Reading a nanobody interface, one candidate at a time

The target is a DNA polymerase beta-like N-terminal domain-containing protein from Planctomycetota.

Target sequence, numbered sequentially: MDNRTIAYRLLEVAHSLEAEHASLYRIQAYRRAAQTVLGLDQPVEAIVALSGRKTLKELPGIGPKLSVKIEKLVRTGEIATLVVGG

Starting nanobody, the first parent sequence, also numbered sequentially: QVQLVETGGGSVQAGDSLTLSCAASERSFGFNLIGWYRQVPGKEREPVAALLSEYGITNYADSVEGRFTISRDNAKNTMYLRMSSLKPEDTAVYYCAAYPPRYSSPNLLYWGQGTQVTVSS

Folding the sequences together gives this model.
């Protein structure tokens, strides 16, 4: 999964959170993470393969919770259901 | 095709220090996402240290945190693993690994040939 696809998925979650009136903090977290992913010279998939989420969680805008979600997205193709439909 | 070459391995006593080096065969190979792995016979390679140079992010396995330091010298196109306070359980073959900077599949991970580190008690 390339970085553009990962960023798009993060922005989809941000859009869903906005539609359900989640906090701006949560919405901005996904938007900032997408910006960071798009700005990387390295594929997130490569970072996950080399160091797992240890490196991810230190990237700007990617904390411990989002690092788990991004790692899972890269490994499985699924982002945790924060849910659309809700 | 890029080749990675590890040097600096050897036999030492517990408590000693050792520095491993990894050089790329091509100067244009930028060490941006780099790591060290180790393998004990009969087990899978395990990560030891990683560096994402574009953000200066380092991370380490819990078993080596505070004792090992990964670094890079851009001028020499070389990366290093400085190991201090070595323990017998650090005995393994150590491999350097690197991804090219961009447009690469994750399966294009380049590996070195390995260098043996033996720590006697």
């Amino acid at each position: 999964m390339d970085n553009r696809t990962i960023a798009y998925r993060l922005l989809e979650v941000a859009h869903s959170l906005e539609a359900e009136h989640a906090s701006l903090y949560r919405i901005q977290a996904y938007r900032r993470a997408a910006q960071t992913v798009l700005g990387l010279d390295q594929p997130v998939e490569a970072i996950v393969a080399l160091s797992g989420r240890k490196t991810l969680k230190e990237l700007p805008g990617i904390g411990p919770k989002l690092s788990v979600k991004i790692e899972k997205l890269v490994r499985t193709g699924e982002i945790a259901t924060l849910v659309v439909g809700g | 095709q890029v080749q990675l070459v590890e040097t600096g391995g050897g036999s030492v006593q517990a408590g000693d220090s050792l520095t491993l080096s990894c050089a790329a065969s091509e100067r244009s190979f930028g060490f941006n996402l780099i790591g060290w792995y180790r393998q004990v016979p009969g087990k899978e390679r395990e990560p030891v240290a990683a560096l994402l140079s574009e953000y200066g992010i380092t991370n380490y396995a819990d078993s080596v945190e505070g004792r090992f330091t990964i670094s890079r010298d851009n001028a020499k196109n070389t990366m290093y693993l400085r190991m201090s306070s070595l323990k017998p359980e650090d005995t393994a073959v150590y491999y350097c690994a690197a991804y090219p900077p961009r447009y690469s599949s994750p399966n294009l991970l380049y590996w070195g040939q390995g260098t043996q580190v033996t720590v006697s008690s």

Both the structures and the outcomes below are computed from models of the target and binder together; none of them has been measured.

What happens when candidate 1 carries the replacements E54N and I57Y, both in CDR2? Result: E54N with I57Y is predicted to bind far more weakly, so the parent sequence stays unchanged. In the parent, the binder's E54 side chain hydrogen-bonds to the backbone of the target's D41, and I57 lies against the target's T55, E58 and L59. The model finds no reliable placement for the new pair. Asparagine is shorter than glutamate and may not reach as well, but the bulkier tyrosine could equally be at fault.

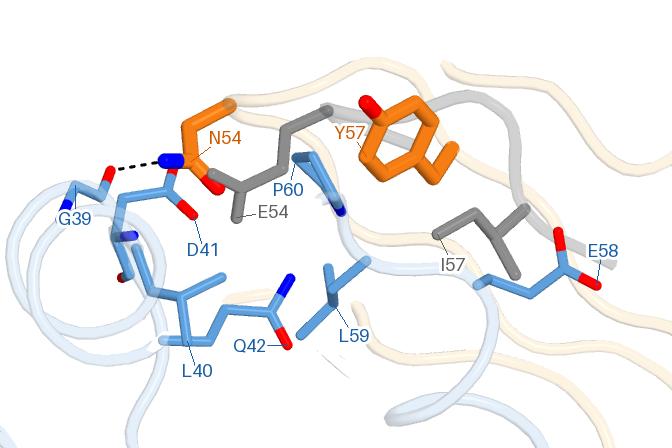
The replacements E54N and I57Y, with the old side chains in gray, the new ones in orange and target residues including D41, E58 and L59 in blue. In every panel, a dashed line is a polar contact in that particular model; the text follows the consensus of the predictions, so the two can differ.

What if candidate 2 replaces two other CDR2 side chains, Y55Q and I57D? Result: the calculation strongly disfavors Y55Q with I57D, and the parent sequence is kept. The binder's Y55 normally touches the target's L40, L59 and P60, while I57 covers T55, E58 and L59. With the replacements, no dependable pose emerges. Aspartate would put a negative charge near the target's E58, a likely source of repulsion, though the loss of the tyrosine may matter as much.

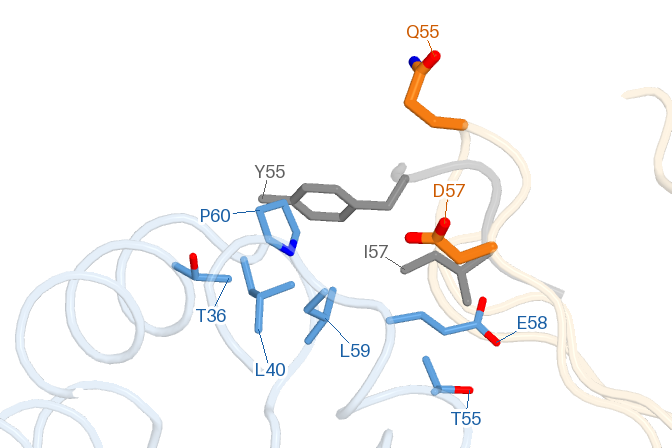
The replacements Y55Q and I57D, laid onto the earlier design's pose, near the target's L40, E58, L59 and P60.

Can candidate 3 carry smaller changes in CDR2, L52V and Y55F? Result: L52V with Y55F ranks far lower in the predictions, and the parent sequence does not change. The binder's L52 sits on the target's T55, and Y55 on L40, L59 and P60; the modelled complex of the new pair is too uncertain to read. Valine is smaller than leucine and phenylalanine lacks tyrosine's hydroxyl, so either loss might contribute. The pair cannot say which.

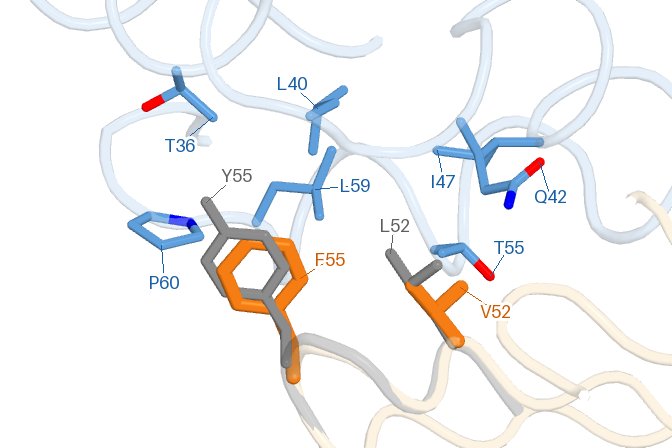
The replacements Y55F and L52V near the target's L40, T55, L59 and P60.

What does candidate 4 do with L52V and N59R, again in CDR2? Result: the predicted effect of L52V with N59R is strongly negative, and the parent sequence stands. The binder's N59 touches the target's K54 and hydrogen-bonds to T55, beside L52's own contact with T55. Neither arrangement can be traced with confidence in the new model. Arginine would bring a second positive charge to K54, which probably repels it, but L52V may share the blame.

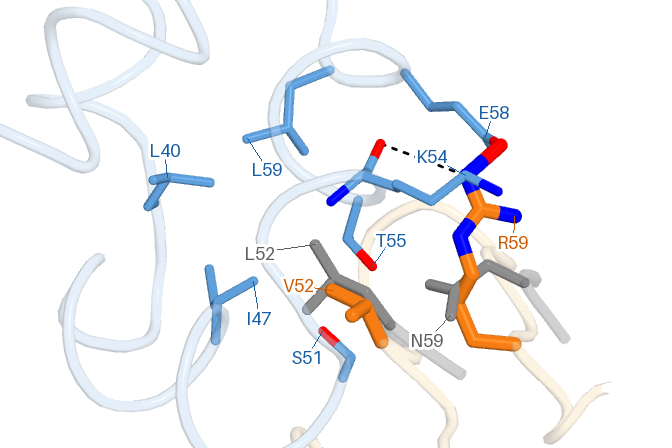
The replacements N59R and L52V near the target's K54, T55 and E58.

How does candidate 5 fare with E54Q in CDR2 and N107E in CDR3? Result: E54Q with N107E is predicted to bind far more tightly, and both replacements are carried forward in a new parent sequence. The side chain of the binder's Q54 now hydrogen-bonds to the backbone of the target's G39 as well as D41, and it also touches L40 and D41. N32 gains contact with Q42 and L52 with I47, while P100 loses its backbone hydrogen bond to Q42. Glutamine keeps glutamate's length without its negative charge, which plausibly eases repulsion from D41. Position 107 has no steady target contact before or after, so its share is unknown.

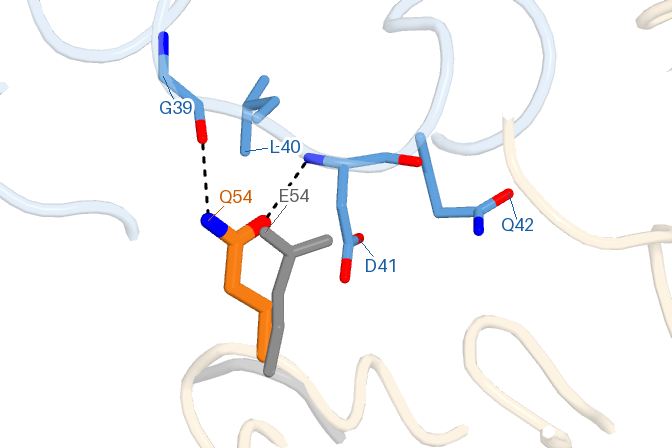
The replacement E54Q near the target's G39, L40, D41 and Q42.

What follows in candidate 6 from N32G in CDR1 and I57F in CDR2? Result: the modelled interface deteriorates greatly with N32G and I57F, leaving the parent sequence in place. The binder's G32 keeps only a slight touch on the target's Q42, and F57 holds E58 and L59 but gives up T55. Against that, Y37 hydrogen-bonds to the backbone of A49, P100 regains its backbone hydrogen bond to Q42, and L109 reaches L50. These contacts do not account for so large a drop; glycine's extra flexibility may play a part.

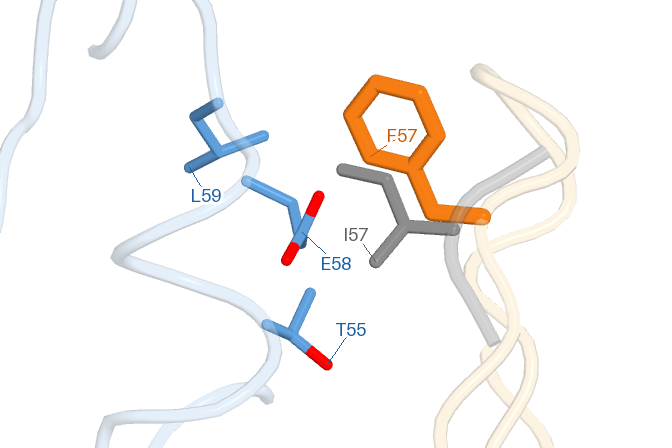
The replacement I57F near the target's T55, E58 and L59.

Does candidate 7 gain from L52H in CDR2 and R102L in CDR3? Result: L52H with R102L ranks far below the parent sequence in the calculation and is not kept. The binder's H52 gains a hydrogen bond to the target's D41 and still touches T55, but loses Q42 and I47. L102 rests on D41 and P43, where R102 made only light contact. One likely reason is that polar histidine replaces leucine's greasy contact with I47 poorly.

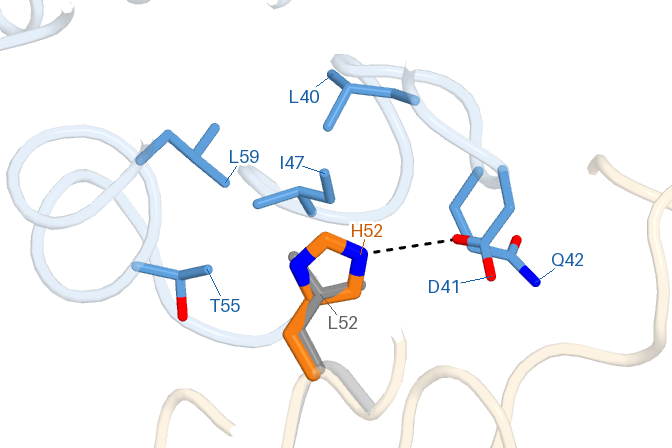
The replacement L52H near the target's D41, Q42, I47 and T55.

What becomes of candidate 8 with L33D in CDR1 and N59F in CDR2? Result: L33D with N59F is expected to bind far more weakly, and the parent sequence remains. The binder's L33 covers the target's Q42, A46, I47 and L50; N59 touches K54 and hydrogen-bonds to T55. The variant yields no trustworthy pose. A charged aspartate is a poor match for the hydrophobic A46, I47 and L50, though N59F is not cleared of blame.

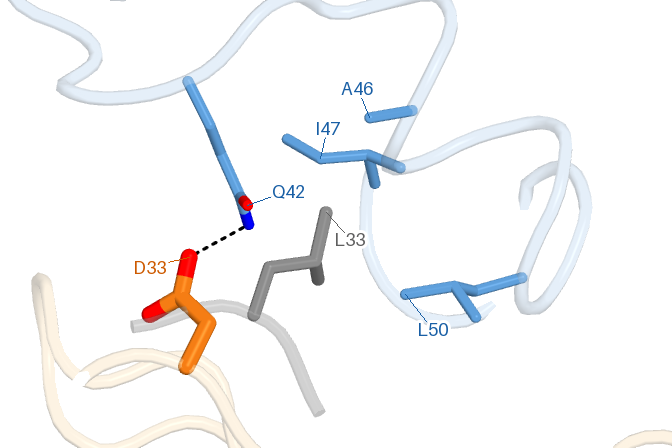
The replacement L33D near the target's Q42, A46, I47 and L50.

Will candidate 9 tolerate L33I in CDR1 and P106V in CDR3? Result: no, the calculation places L33I with P106V far lower, and the parent sequence holds. The binder's I33 keeps the target's Q42, I47 and L50 but loses A46, and L52 lets go of Q42. Position 106 has no steady target contact in either model. Isoleucine branches closer to the backbone than leucine, so it may fill this spot less well, but P106V was not tested separately.

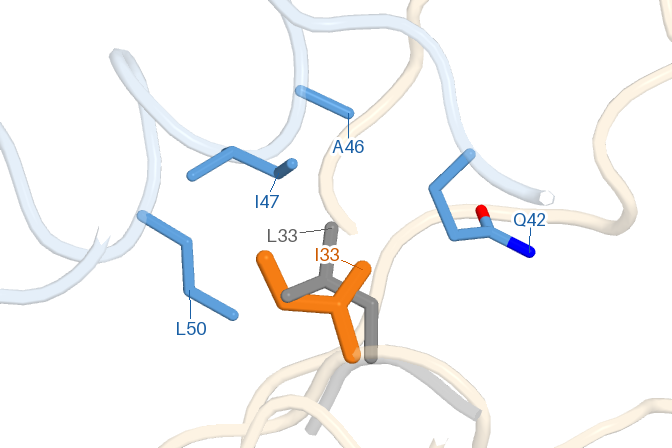
The replacement L33I near the target's Q42, A46, I47 and L50.

What if candidate 10 puts L52R and Y55G into CDR2? Result: L52R with Y55G is heavily disfavored by the calculation, and the parent sequence is retained. The binder's L52 had contacted the target's Q42, I47 and T55, and Y55 had covered L59 and P60; the new model gives no firm view of either site. Together the replacements add a charge beside hydrophobic I47 and remove the whole tyrosine side chain, both plausible costs.

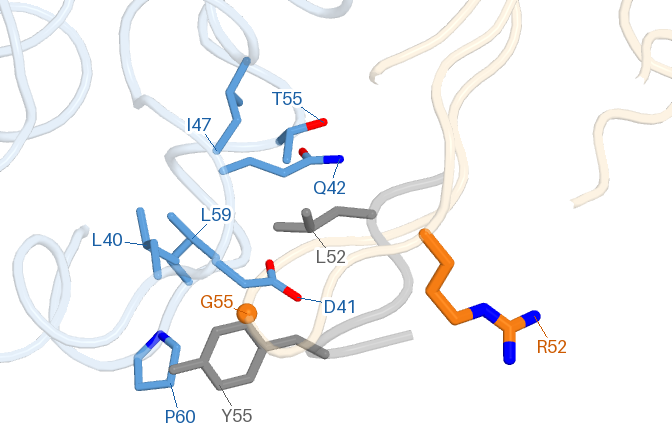
The replacements L52R and Y55G near the target's Q42, I47, T55, L59 and P60.

How does candidate 11 respond to L33V in CDR1 and Y99N in CDR3? Result: the predicted effect of L33V with Y99N is negative, and the parent sequence is unchanged. The binder's V33 loses the target's A46, N99 loses L50, and L52 loses Q42. New contacts from L108 to E45 and A46, and from L109 to A49, do not compensate in the ranking. Both new side chains are smaller, which may leave the hydrophobic surface less well covered.

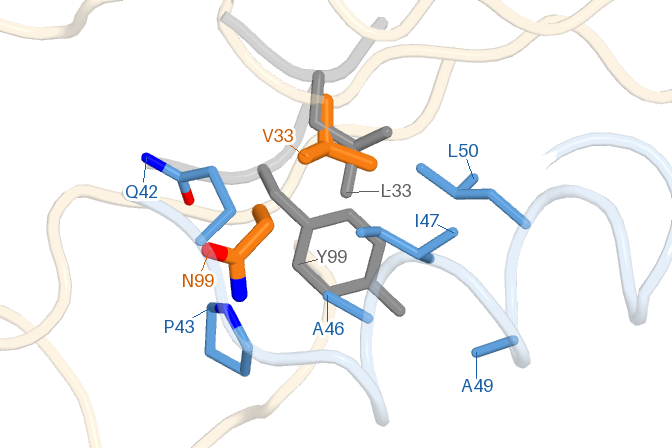
The replacements L33V and Y99N near the target's Q42, A46, I47 and L50.

What do Q54Y and Y55V, neighbors in CDR2, do to candidate 12? Result: Q54Y with Y55V is predicted to bind far more weakly, and the parent sequence keeps its place. The binder's Q54 side chain had hydrogen-bonded to the backbone of the target's G39 and D41, next to Y55's contacts with L59 and P60. The new complex cannot be modelled convincingly. Tyrosine may be too bulky for glutamine's place, while valine offers less surface than tyrosine; the two effects are not separated.

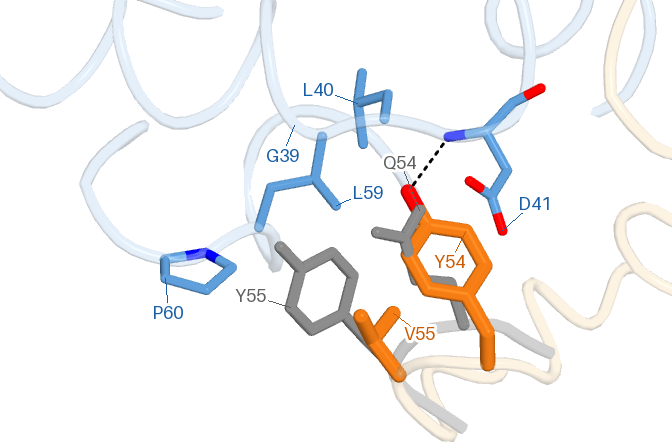
The replacements Q54Y and Y55V near the target's G39, D41, L59 and P60.

What does candidate 13 show with I34F in CDR1 and L52H in CDR2? Result: I34F with L52H ranks lower, and the parent sequence goes on unaltered. Position 34 of the binder only grazes the target's L50 before and after. H52 hydrogen-bonds to D41 and touches T55, but gives up Q42 and I47. A50 gains contact with L50 and P100 a backbone hydrogen bond to Q42, while N32 loses Q42. The likely cost is again hydrophobic contact traded for a polar one.

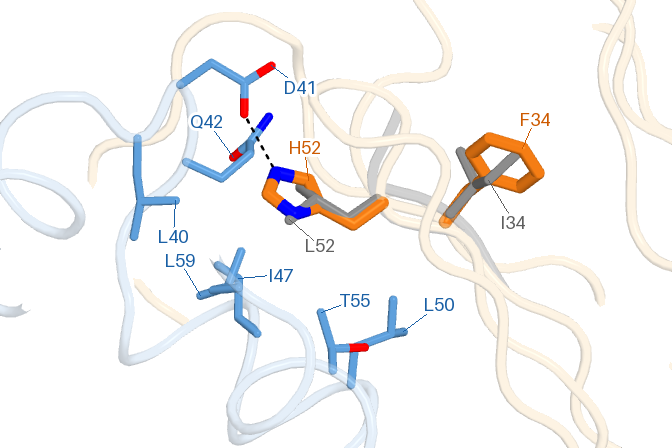
The replacements L52H and I34F near the target's D41, Q42, I47, L50 and T55.

What changes in candidate 14 with P101K and Y103I, both in CDR3? Result: the modelled interface improves with P101K and Y103I, and both join E54Q and N107E in a new parent sequence. The binder's K101 merely brushes the target's Q42, as P101 did, and position 103 has no steady contact either way. The differences lie elsewhere: Y99 gains P43 and L108 gains E45 and A46, while N32 loses Q42, L52 loses I47 and I57 loses T55. The replacements may act by reshaping the loop, but the contacts do not prove it.

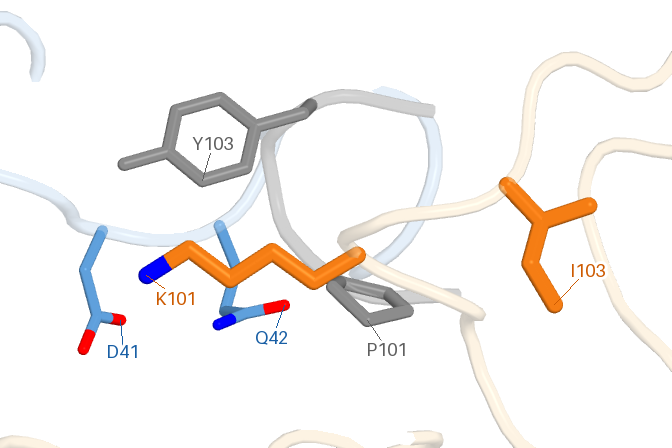
The replacements Y103I and P101K near the target's D41 and Q42, with the old binder laid onto the new pose.

Can candidate 15 accept two glutamates, N59E in CDR2 and Y99E in CDR3? Result: N59E with Y99E falls far down the predicted ranking, and the parent sequence stays. The binder's N59 had touched the target's K54 and hydrogen-bonded to T55, and Y99 had covered P43 and A46. No credible pose replaces them. An opposite charge near K54 does not rescue the pair; a charged E99 against P43 and A46 is one plausible reason.

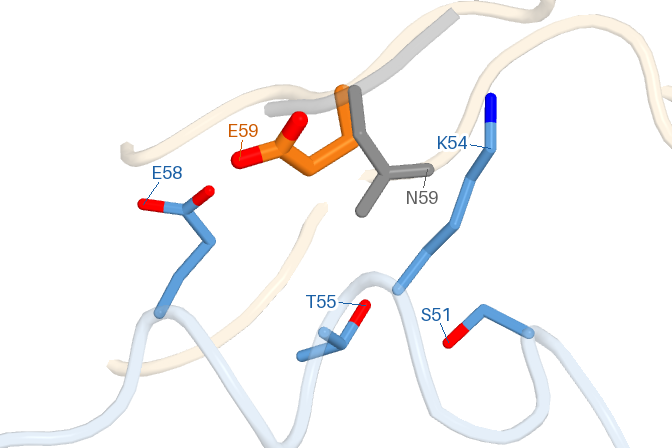
The replacement N59E, laid onto the earlier design's pose, near the target's K54, T55 and E58.

What is the effect in candidate 16 of I103N and L109G, both in CDR3? Result: I103N with L109G is disfavored by the calculation, and the parent sequence is kept. The binder's G109 loses the target's A49 and L50, L108 loses E45 and A46, and Y99 trades P43 for L50. N103 gains only a faint touch on Q42 and P43, I57 regains T55, and P100 its backbone hydrogen bond to Q42. Removing leucine's hydrophobic side chain is a likely cost.

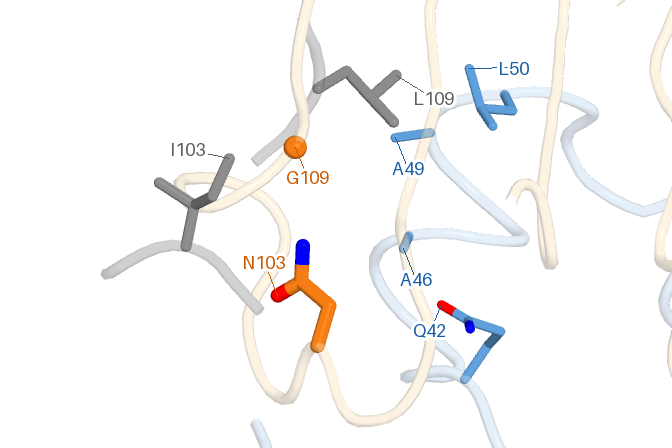
The replacements L109G and I103N near the target's Q42, A49 and L50.

Where does candidate 17 end up with G35N in CDR1 and N59Q in CDR2? Result: G35N with N59Q is predicted to bind far more weakly, so the parent sequence is not replaced. The pose shifts. The binder's Q59 side chain hydrogen-bonds to the backbone of the target's I47 and to S51 and T55, and E65 forms a salt bridge with K54, yet L33 loses Q42, A46 and I47. The added polar contacts probably do not repay that hydrophobic loss. Which replacement moves the binder is unclear.

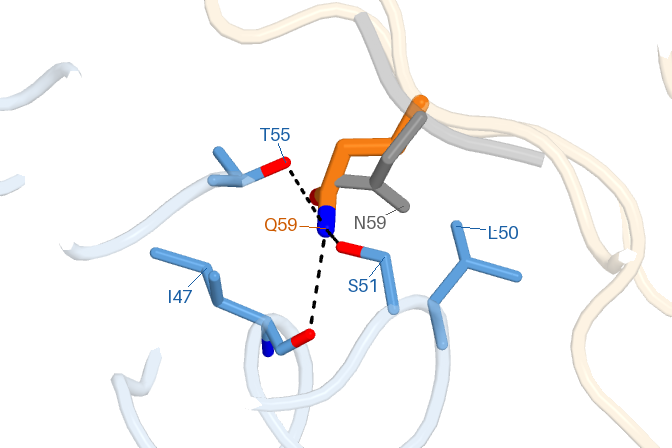
The replacement N59Q near the target's I47, L50, S51 and T55, with the old binder laid onto the new pose.

The best design overall is therefore the parent sequence set by candidate 14. It differs from the start by E54Q, P101K, Y103I and N107E, and is predicted to bind far more tightly than the start.

Final nanobody sequence: QVQLVETGGGSVQAGDSLTLSCAASERSFGFNLIGWYRQVPGKEREPVAALLSQYGITNYADSVEGRFTISRDNAKNTMYLRMSSLKPEDTAVYYCAAYPKRISSPELLYWGQGTQVTVSS

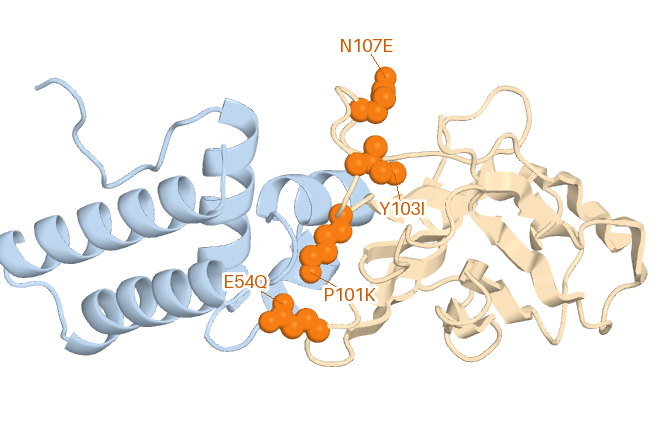
The whole final complex, with the target in pale blue, the binder in pale orange and the side chains that differ from the start as orange spheres.

What does this target want from a binder? The predictions favor hydrophobic side chains over its A46, I47, A49 and L50. Leucine at binder position 33 outranks aspartate, isoleucine and valine, and leucine at 52 outranks valine, histidine and arginine. L109 also appears useful, since its loss accompanies a lower rank, and aromatic Y99 ranks above asparagine and glutamate. L108 and Y37 make contacts here too, but were never varied.

Around this patch the needs are more specific. Position 54 favors glutamine, which is neutral and long enough to hydrogen-bond to the backbone of G39 and D41; glutamate, asparagine and tyrosine all rank lower. Y55, against L59 and P60, outranks every replacement tried, as does I57, against E58 and L59. N59, at K54 and T55, outranks arginine, phenylalanine, glutamate and glutamine.

The predictions advise against charge over the hydrophobic patch, and against trading greasy contact for an extra hydrogen bond. The backbone hydrogen bond from P100 to Q42 seems dispensable. Every candidate combined two replacements, so these are leanings for single positions, not proofs.